The binder covers a face of HicB, from Pseudomonadota, where β-strands and their loops lie alongside a helix. Hydrophobic side chains sit among acidic and other polar groups across this surface.

Target sequence: MKLLNYKGYVGTIEADLENNILFGKLAYIRDLVTYEAESLSELEKEFRQSVDLYLQDCLELGKEPNKPFKGVFNVRIGEELHREATIIAGDRSLNAFVTEAIKEKIFREKPSLR

The starting minibinder, 66 residues long: QRIPGLRPKLLLEHMRAAPREGAAYESLENYVFLARKNGKLKGMTEEEIDAEIKKFLKEIEEGLNQ

A model of the two together, with the target as the first chain:
């Protein structure tokens, strides 16, 4: 699935076939920011403009912009996986082991770019 | 007659992804405030905007209760 990307924000792409409109929203943030257009190139432009307007509005209001990705999240993997991962990681931190595991999983599931 | 860009599908997806108390009203109020500030509600009266907000909220509440 392809998402729009600009200034660290990710935007979705959806189609309203009844009205021949493309639309979407900024993903993975609390605030609702949407955009729409009649073509993909116009949609990308509207998306970028929506991000810029959102950031400008936050600045003017003295509000901290919501950001979608901070690199920290909680997971519950259970005692067995926790034990096994810790033992296998050895001298590496568990964070480093988990980071590599995530990278490998992502690589395995991404389409080939060749 | 519609507030530009305000789609029940998007708000429902947004609320279901991170449900919290009062989220629908807050998200909608912020959306309408920014739309007005950015000139996207020209040609709508305050009564028309209020009516669309109430209609949209009812639609969202029905979708969330299903």
């Amino acid at each position: 699935m392809k998402l729009l990307n600009y200034k660290g924000y990710v935007g979705t792409i959806e189609a309203d076939l009844e009205n021949n409109i493309l639309f979407g929203k900024l993903a993975y943030i609390r605030d609702l920011v949407t955009y729409e257009a009649e073509s993909l190139s116009e949609l990308e432009k509207e998306f970028r403009q929506s991000v810029d307007l959102y950031l400008q509005d936050c600045l003017e209001l003295g509000k901290e912009p919501n950001k979608p990705f901070k690199g920290v999240f909680n997971v519950r993997i259970g005692e067995e996986l926790h034990r096994e991962a810790t033992i296998i990681a050895g001298d590496r931190s568990l964070n480093a082991f988990v980071t590599e595991a995530i990278k490998e999983k992502i690589f395995r599931e991404k389409p080939s770019l060749r | 007659q519609r507030i530009p860009g305000l789609r029940p599908k998007l708000l429902l997806e947004h609320m279901r992804a991170a449900p919290r108390e009062g989220a629908a009203y807050e998200s909608l109020e912020n959306y309408v405030f920014l739309a007005r500030k950015n000139g996207k509600l020209k040609g709508m009266t305050e009564e028309e905007i209020d009516a669309e907000i109430k209609k949209f909220l009812k639609e969202i509440e029905e979708g969330l209760n299903q």

Every structure here, and every gain, loss or tie, is computed rather than measured.

The first variant combines p.Leu10Glu and p.Asn38Thr, and here the pair lowers predicted binding. In the starting binder, Leu10 on helix 1 rests against target Phe23, Gly24, Lys25 and Thr34, while Asn38 on helix 2 hydrogen-bonds to target Asp57. The variant cannot be placed reliably, and neither mutation can be blamed alone. The starting design remains the current lead.

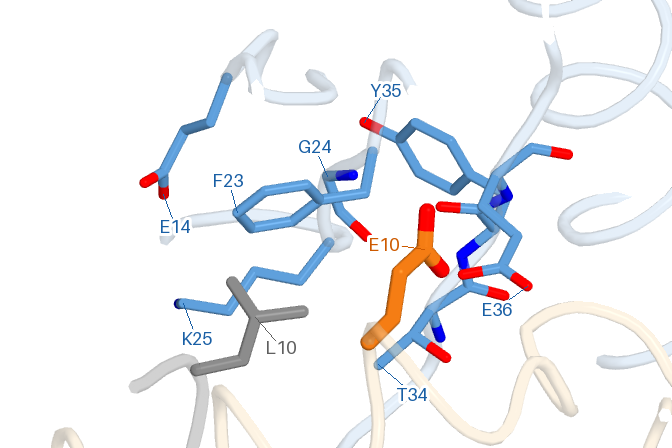
The p.Leu10Glu site is overlaid on the earlier pose, with the old side chain gray, the new one orange and target residues, including Phe23, Lys25 and Thr34, blue. These views use one predicted model apiece and draw its polar contacts as dashes; the discussion ignores those that don't recur across predictions.

The mutation p.Gly5Asn is classed as reducing predicted affinity. Binder Gly5, in a loop, makes a backbone hydrogen bond to target Thr34. With asparagine the pose is uncertain, perhaps because a side chain hinders that close backbone approach. Glycine stays.

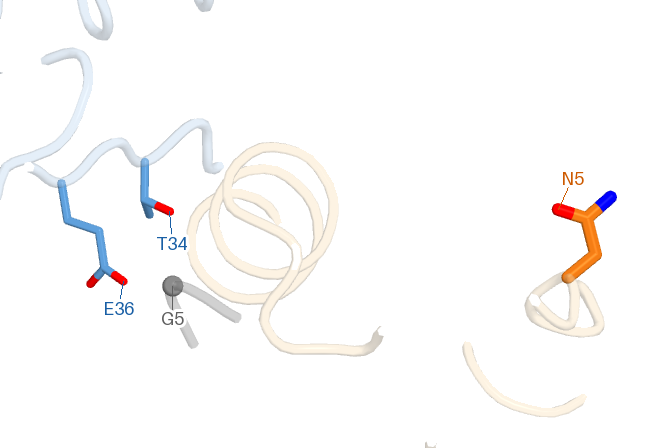
The p.Gly5Asn site is overlaid on the earlier pose beside target Thr34 and Glu36.

When you put p.Arg7Thr into the binder, modelled affinity falls. Arg7 reaches from the same loop to lie against target Phe23 and form salt bridges with Asp16 and Glu36. Threonine has neither the reach nor the charge, which probably explains why no convincing complex emerges. Arginine is retained.

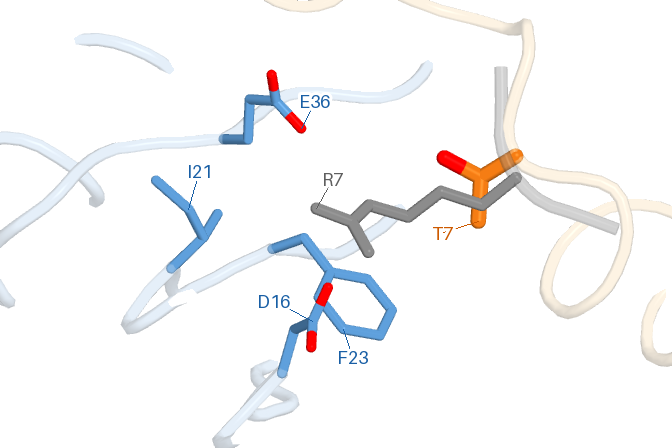
The p.Arg7Thr site is overlaid on the earlier pose among target Asp16, Ile21, Phe23 and Glu36.

With p.Tyr31Asn and p.Leu34Tyr, predicted binding comes out about equal to that of the current lead. On binder helix 2, Tyr31 contacts target Leu32 and hydrogen-bonds to Thr34, while binder Leu34 touches target Asp57. The variant has no dependable pose, so contacts cannot explain the tie, and neither change is kept.

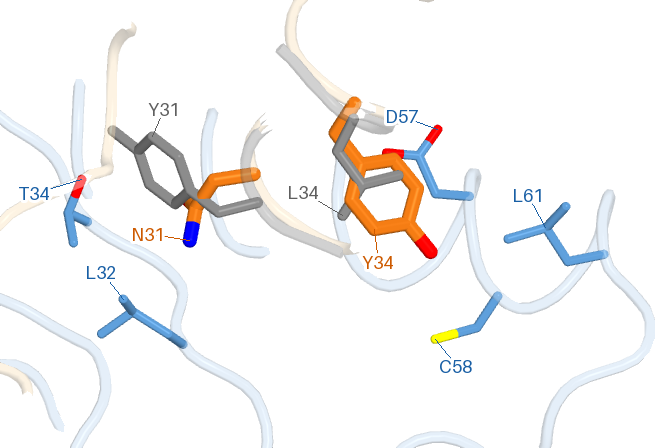
The p.Tyr31Asn and p.Leu34Tyr sites are overlaid on the earlier pose near target Leu32, Thr34, Asp57 and Leu61.

In the calculations, p.His14Phe is predicted to weaken binding. His14, on binder helix 1, lies against target Leu32 and hydrogen-bonds to Lys25 and the backbone of Ile29 and Arg30. Phenylalanine offers a ring without the nitrogens those bonds need, a plausible reason for its ill-defined pose. Histidine stays.

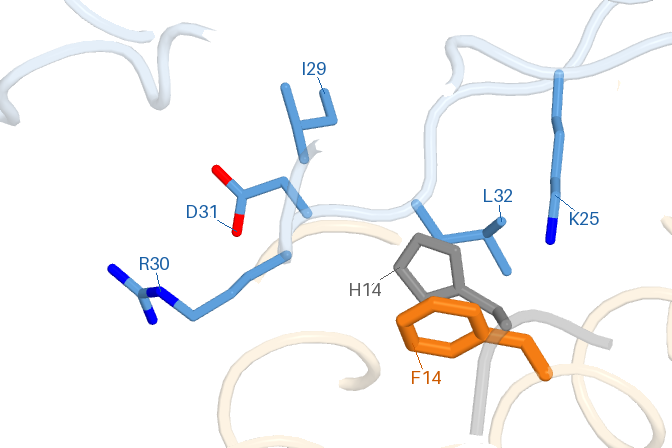
The p.His14Phe site appears with target Lys25, Ile29, Arg30 and Leu32.

Computed binding strength for p.Arg20Met is higher than for the current lead. Arg20, in a binder loop, sits near the like charge of target Arg30, whereas Met20 makes no lasting contact, so relief of repulsion is the likely benefit. The pose also shifts. Binder Gly5 gains a backbone hydrogen bond to target Glu36, and binder Leu11 and Phe33 meet target Leu32 and Asp57, respectively. Binder Lys9 loses its salt bridge to target Glu14, and binder Leu10 leaves target Lys25 and Thr34. This variant becomes the current lead.

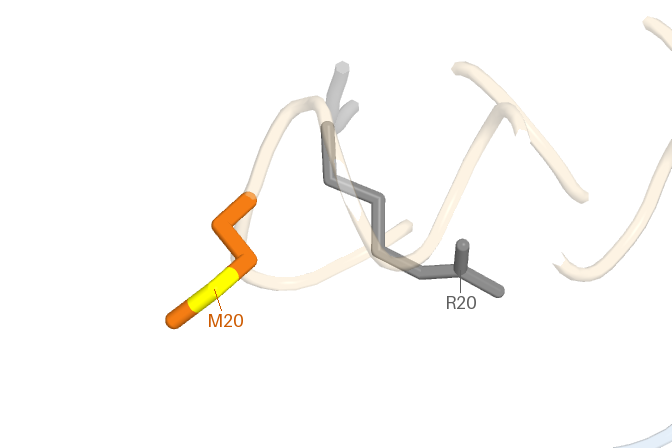
The p.Arg20Met site is shown with the old binder overlaid on the new pose and no target residue close enough to draw.

The pair p.Pro4Ile and p.Lys42Gly is classed as sharply reducing predicted affinity. Pro4, in a binder loop, touches target Glu36, and Lys42 on binder helix 2 forms a salt bridge with target Glu46. Glycine removes that charge and may loosen the helix, while losing proline may relax the loop. Either could account for the unresolved pose, and both are dropped.

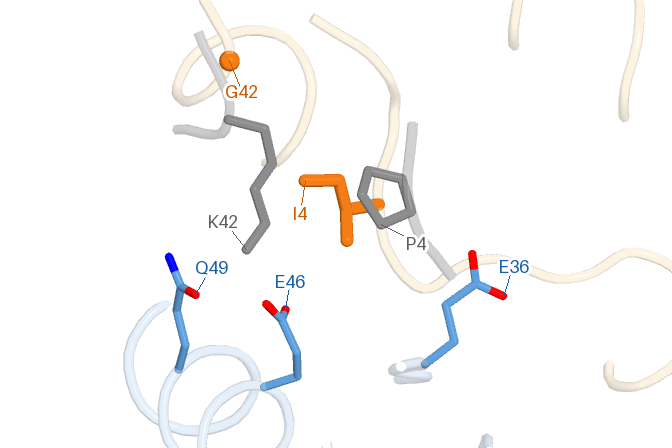
The p.Pro4Ile and p.Lys42Gly sites appear with target Glu36, Glu46 and Gln49.

When you put p.Asn38Thr into the binder alone, predicted affinity rises. In the current pose Asn38 only grazes target Gln49 and Leu53, and threonine just brushes Leu53. However, binder Lys42 gains a hydrogen bond to target Gln49, so the benefit may be indirect. Thr38 is carried forward.

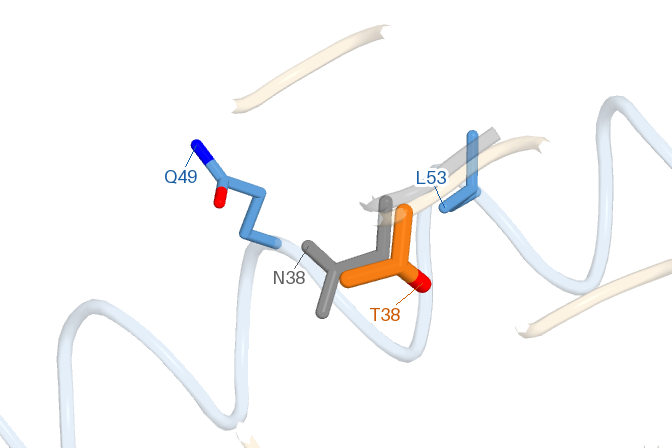
The p.Asn38Thr site appears beside target Gln49 and Leu53.

With p.His14Phe on this background, modelled binding comes out far weaker than for the current lead. Binder His14 still hydrogen-bonds to the backbone of target Arg30 and rests on Leu32, and phenylalanine again leaves the placement in doubt. The repeat suggests that the ring's polarity matters, and histidine is kept.

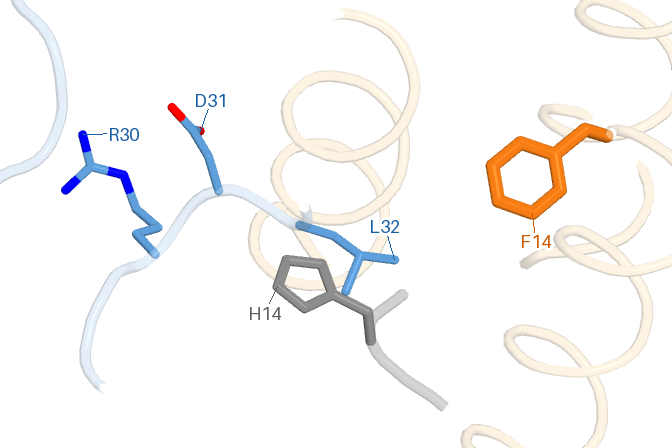
The p.His14Phe site is overlaid on the earlier pose beside target Arg30, Asp31 and Leu32.

The combination of p.Pro4His and p.Asn30Glu is predicted to weaken binding greatly. Binder Pro4 contacts target Glu36, while Asn30 on binder helix 2 skims target Asp31 and Lys63. No clear pose survives. Glutamate might be repelled by Asp31, or the loop might need its proline, but the effects cannot be separated. Neither mutation is kept.

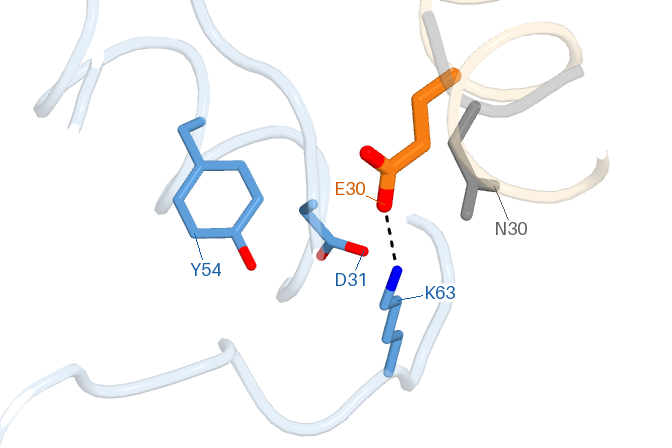
The p.Asn30Glu site appears with target Asp31, Tyr54 and Lys63.

Predicted binding strength for p.Tyr31Ser is far lower than for the current lead. Serine is probably too short to replace tyrosine's packing against target Leu32 and Thr34 or its hydrogen bond to Thr34, and the complex becomes uncertain. The earlier tie with asparagine here involved a different lead and an accompanying p.Leu34Tyr, either of which could have masked a cost. Binder Tyr31 stays.

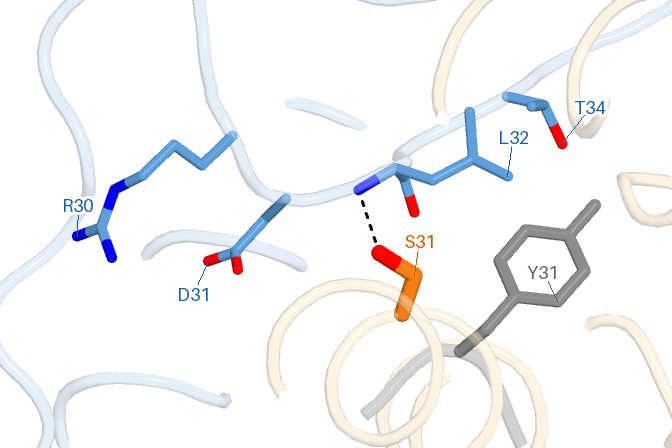
The p.Tyr31Ser site appears with target Arg30, Asp31, Leu32 and Thr34.

Here p.Met20Ser with p.Phe33Met raises predicted binding. Binder position 20 has no persistent partner before or after. On binder helix 2, Phe33 touches target Asp57 and Leu61, whereas Met33 keeps only Leu61. A flexible chain may suit this acidic neighbourhood better than a ring, but the contacts do not settle which mutation helps. Both enter the current lead.

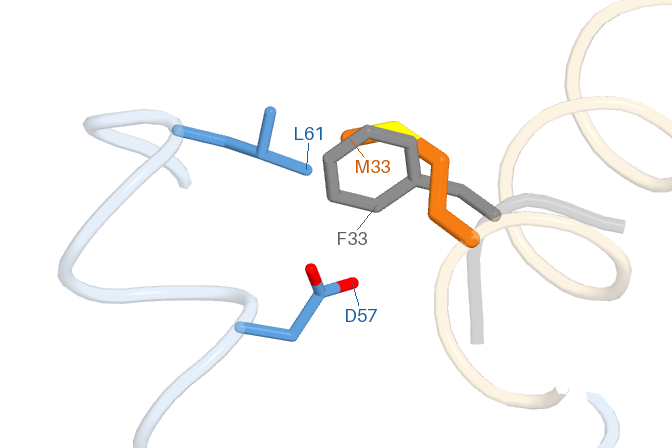
The p.Phe33Met site appears beside target Asp57 and Leu61.

The variant carrying p.Pro19Tyr and p.Met33Asn is classed as strongly reducing computed affinity. Pro19, in a binder loop, has no stable target contact, while binder Met33 leans on target Leu61. Short, polar asparagine would probably cover that leucine poorly, though replacing proline could also disturb the loop. The variant lacks a trustworthy pose and is set aside.

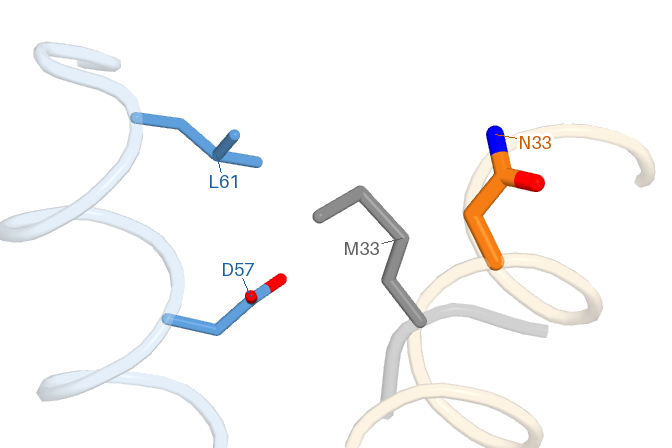
The p.Met33Asn site appears beside target Asp57 and Leu61.

When you put p.Leu10Glu into the binder alone, predicted affinity holds. Glutamate lies against target Phe23 as leucine does, presumably through its methylene groups, although binder Pro4 loses contact with target Glu36. Neither mutation from the first variant has hurt singly on a later lead, so that loss may reflect the earlier pose or their combination. The current lead is unchanged.

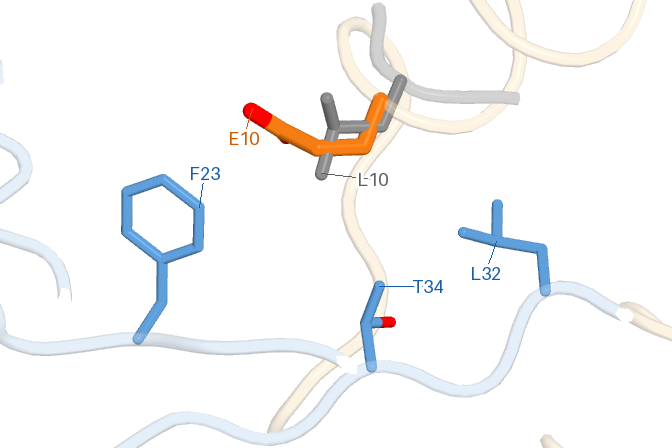
The p.Leu10Glu site appears with target Phe23, Leu32 and Thr34.

With p.Met33Arg and p.Thr38Arg, predicted binding comes out stronger than for the current lead. Binder Arg33 preserves methionine's contact with target Leu61 and adds packing and a salt bridge with Asp57. Where binder Thr38 only grazed target Leu53, Arg38 lies against it and hydrogen-bonds to target Ser50 and the Thr34 backbone, spanning helix and strand. Binder Arg7 also gains contact with target Thr34, while binder Lys37 gives up its salt bridge to target Asp57. Arginine's long stem and charged tip seem suited to this mixed surface, though neither mutation can take the credit alone. Both are carried forward.

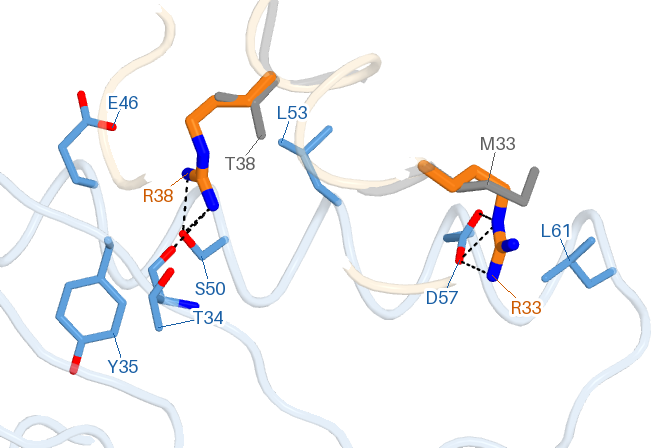
The p.Met33Arg and p.Thr38Arg sites appear with target Thr34, Ser50, Leu53, Asp57 and Leu61.

On this background, p.Leu10Glu is predicted to leave binding about unchanged. Either side chain again contacts target Phe23, suggesting that the position tolerates a charge in this pose. Leucine stays.

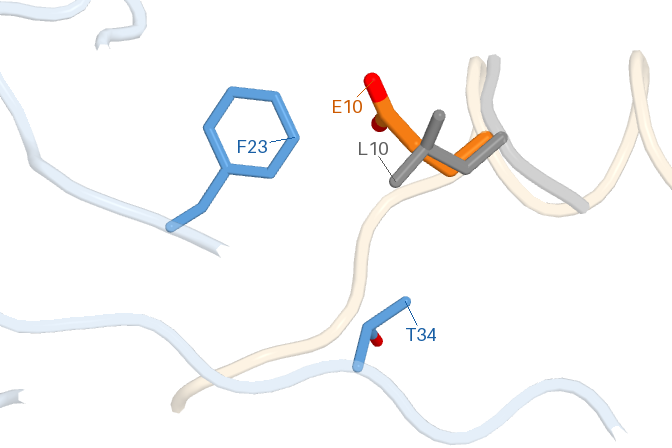
The p.Leu10Glu site appears beside target Phe23 and Thr34.

The best design of the series carries p.Arg20Ser, p.Phe33Arg and p.Asn38Arg relative to the start. It ranks far above the start in predicted binding, and its interface is modelled with confidence.

Final sequence: QRIPGLRPKLLLEHMRAAPSEGAAYESLENYVRLARKRGKLKGMTEEEIDAEIKKFLKEIEEGLNQ

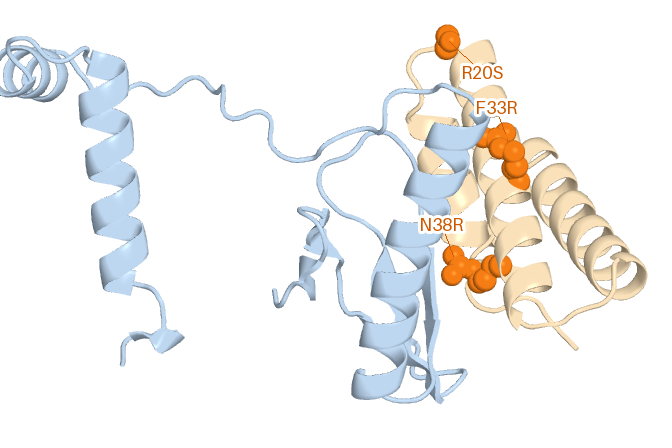
The final complex shows the target in pale blue and the binder in pale orange, with side chains that differ from the start as orange spheres.

Along the target's strands and adjoining loop, the predictions favor glycine at binder position 5 for backbone bonds to target Thr34 and Glu36, and arginine at 7 to pair with target Asp16 and Glu36. They also favor rings that can hydrogen-bond, binder His14 and Tyr31, which join Leu11 around target Leu32. Binder position 10 accepts leucine or glutamate in the final pose.

Along the target's helix, they favor long, positively charged side chains interspersed with leucines. Binder Arg33, Lys37 and Lys42 pair with target Asp57, Glu60 and Glu46, respectively, binder Arg38 links helix to strand, and binder Leu34 and Leu41 cover target Leu53. The predictions argue against arginine at binder position 20 near target Arg30, phenylalanine at 14, asparagine at 5, and small hydroxyl side chains at 7 or 31. Replacing binder Pro4, Pro19 or Lys42, or introducing Glu30 or Asn33, also looks risky, though that evidence comes only from paired mutations.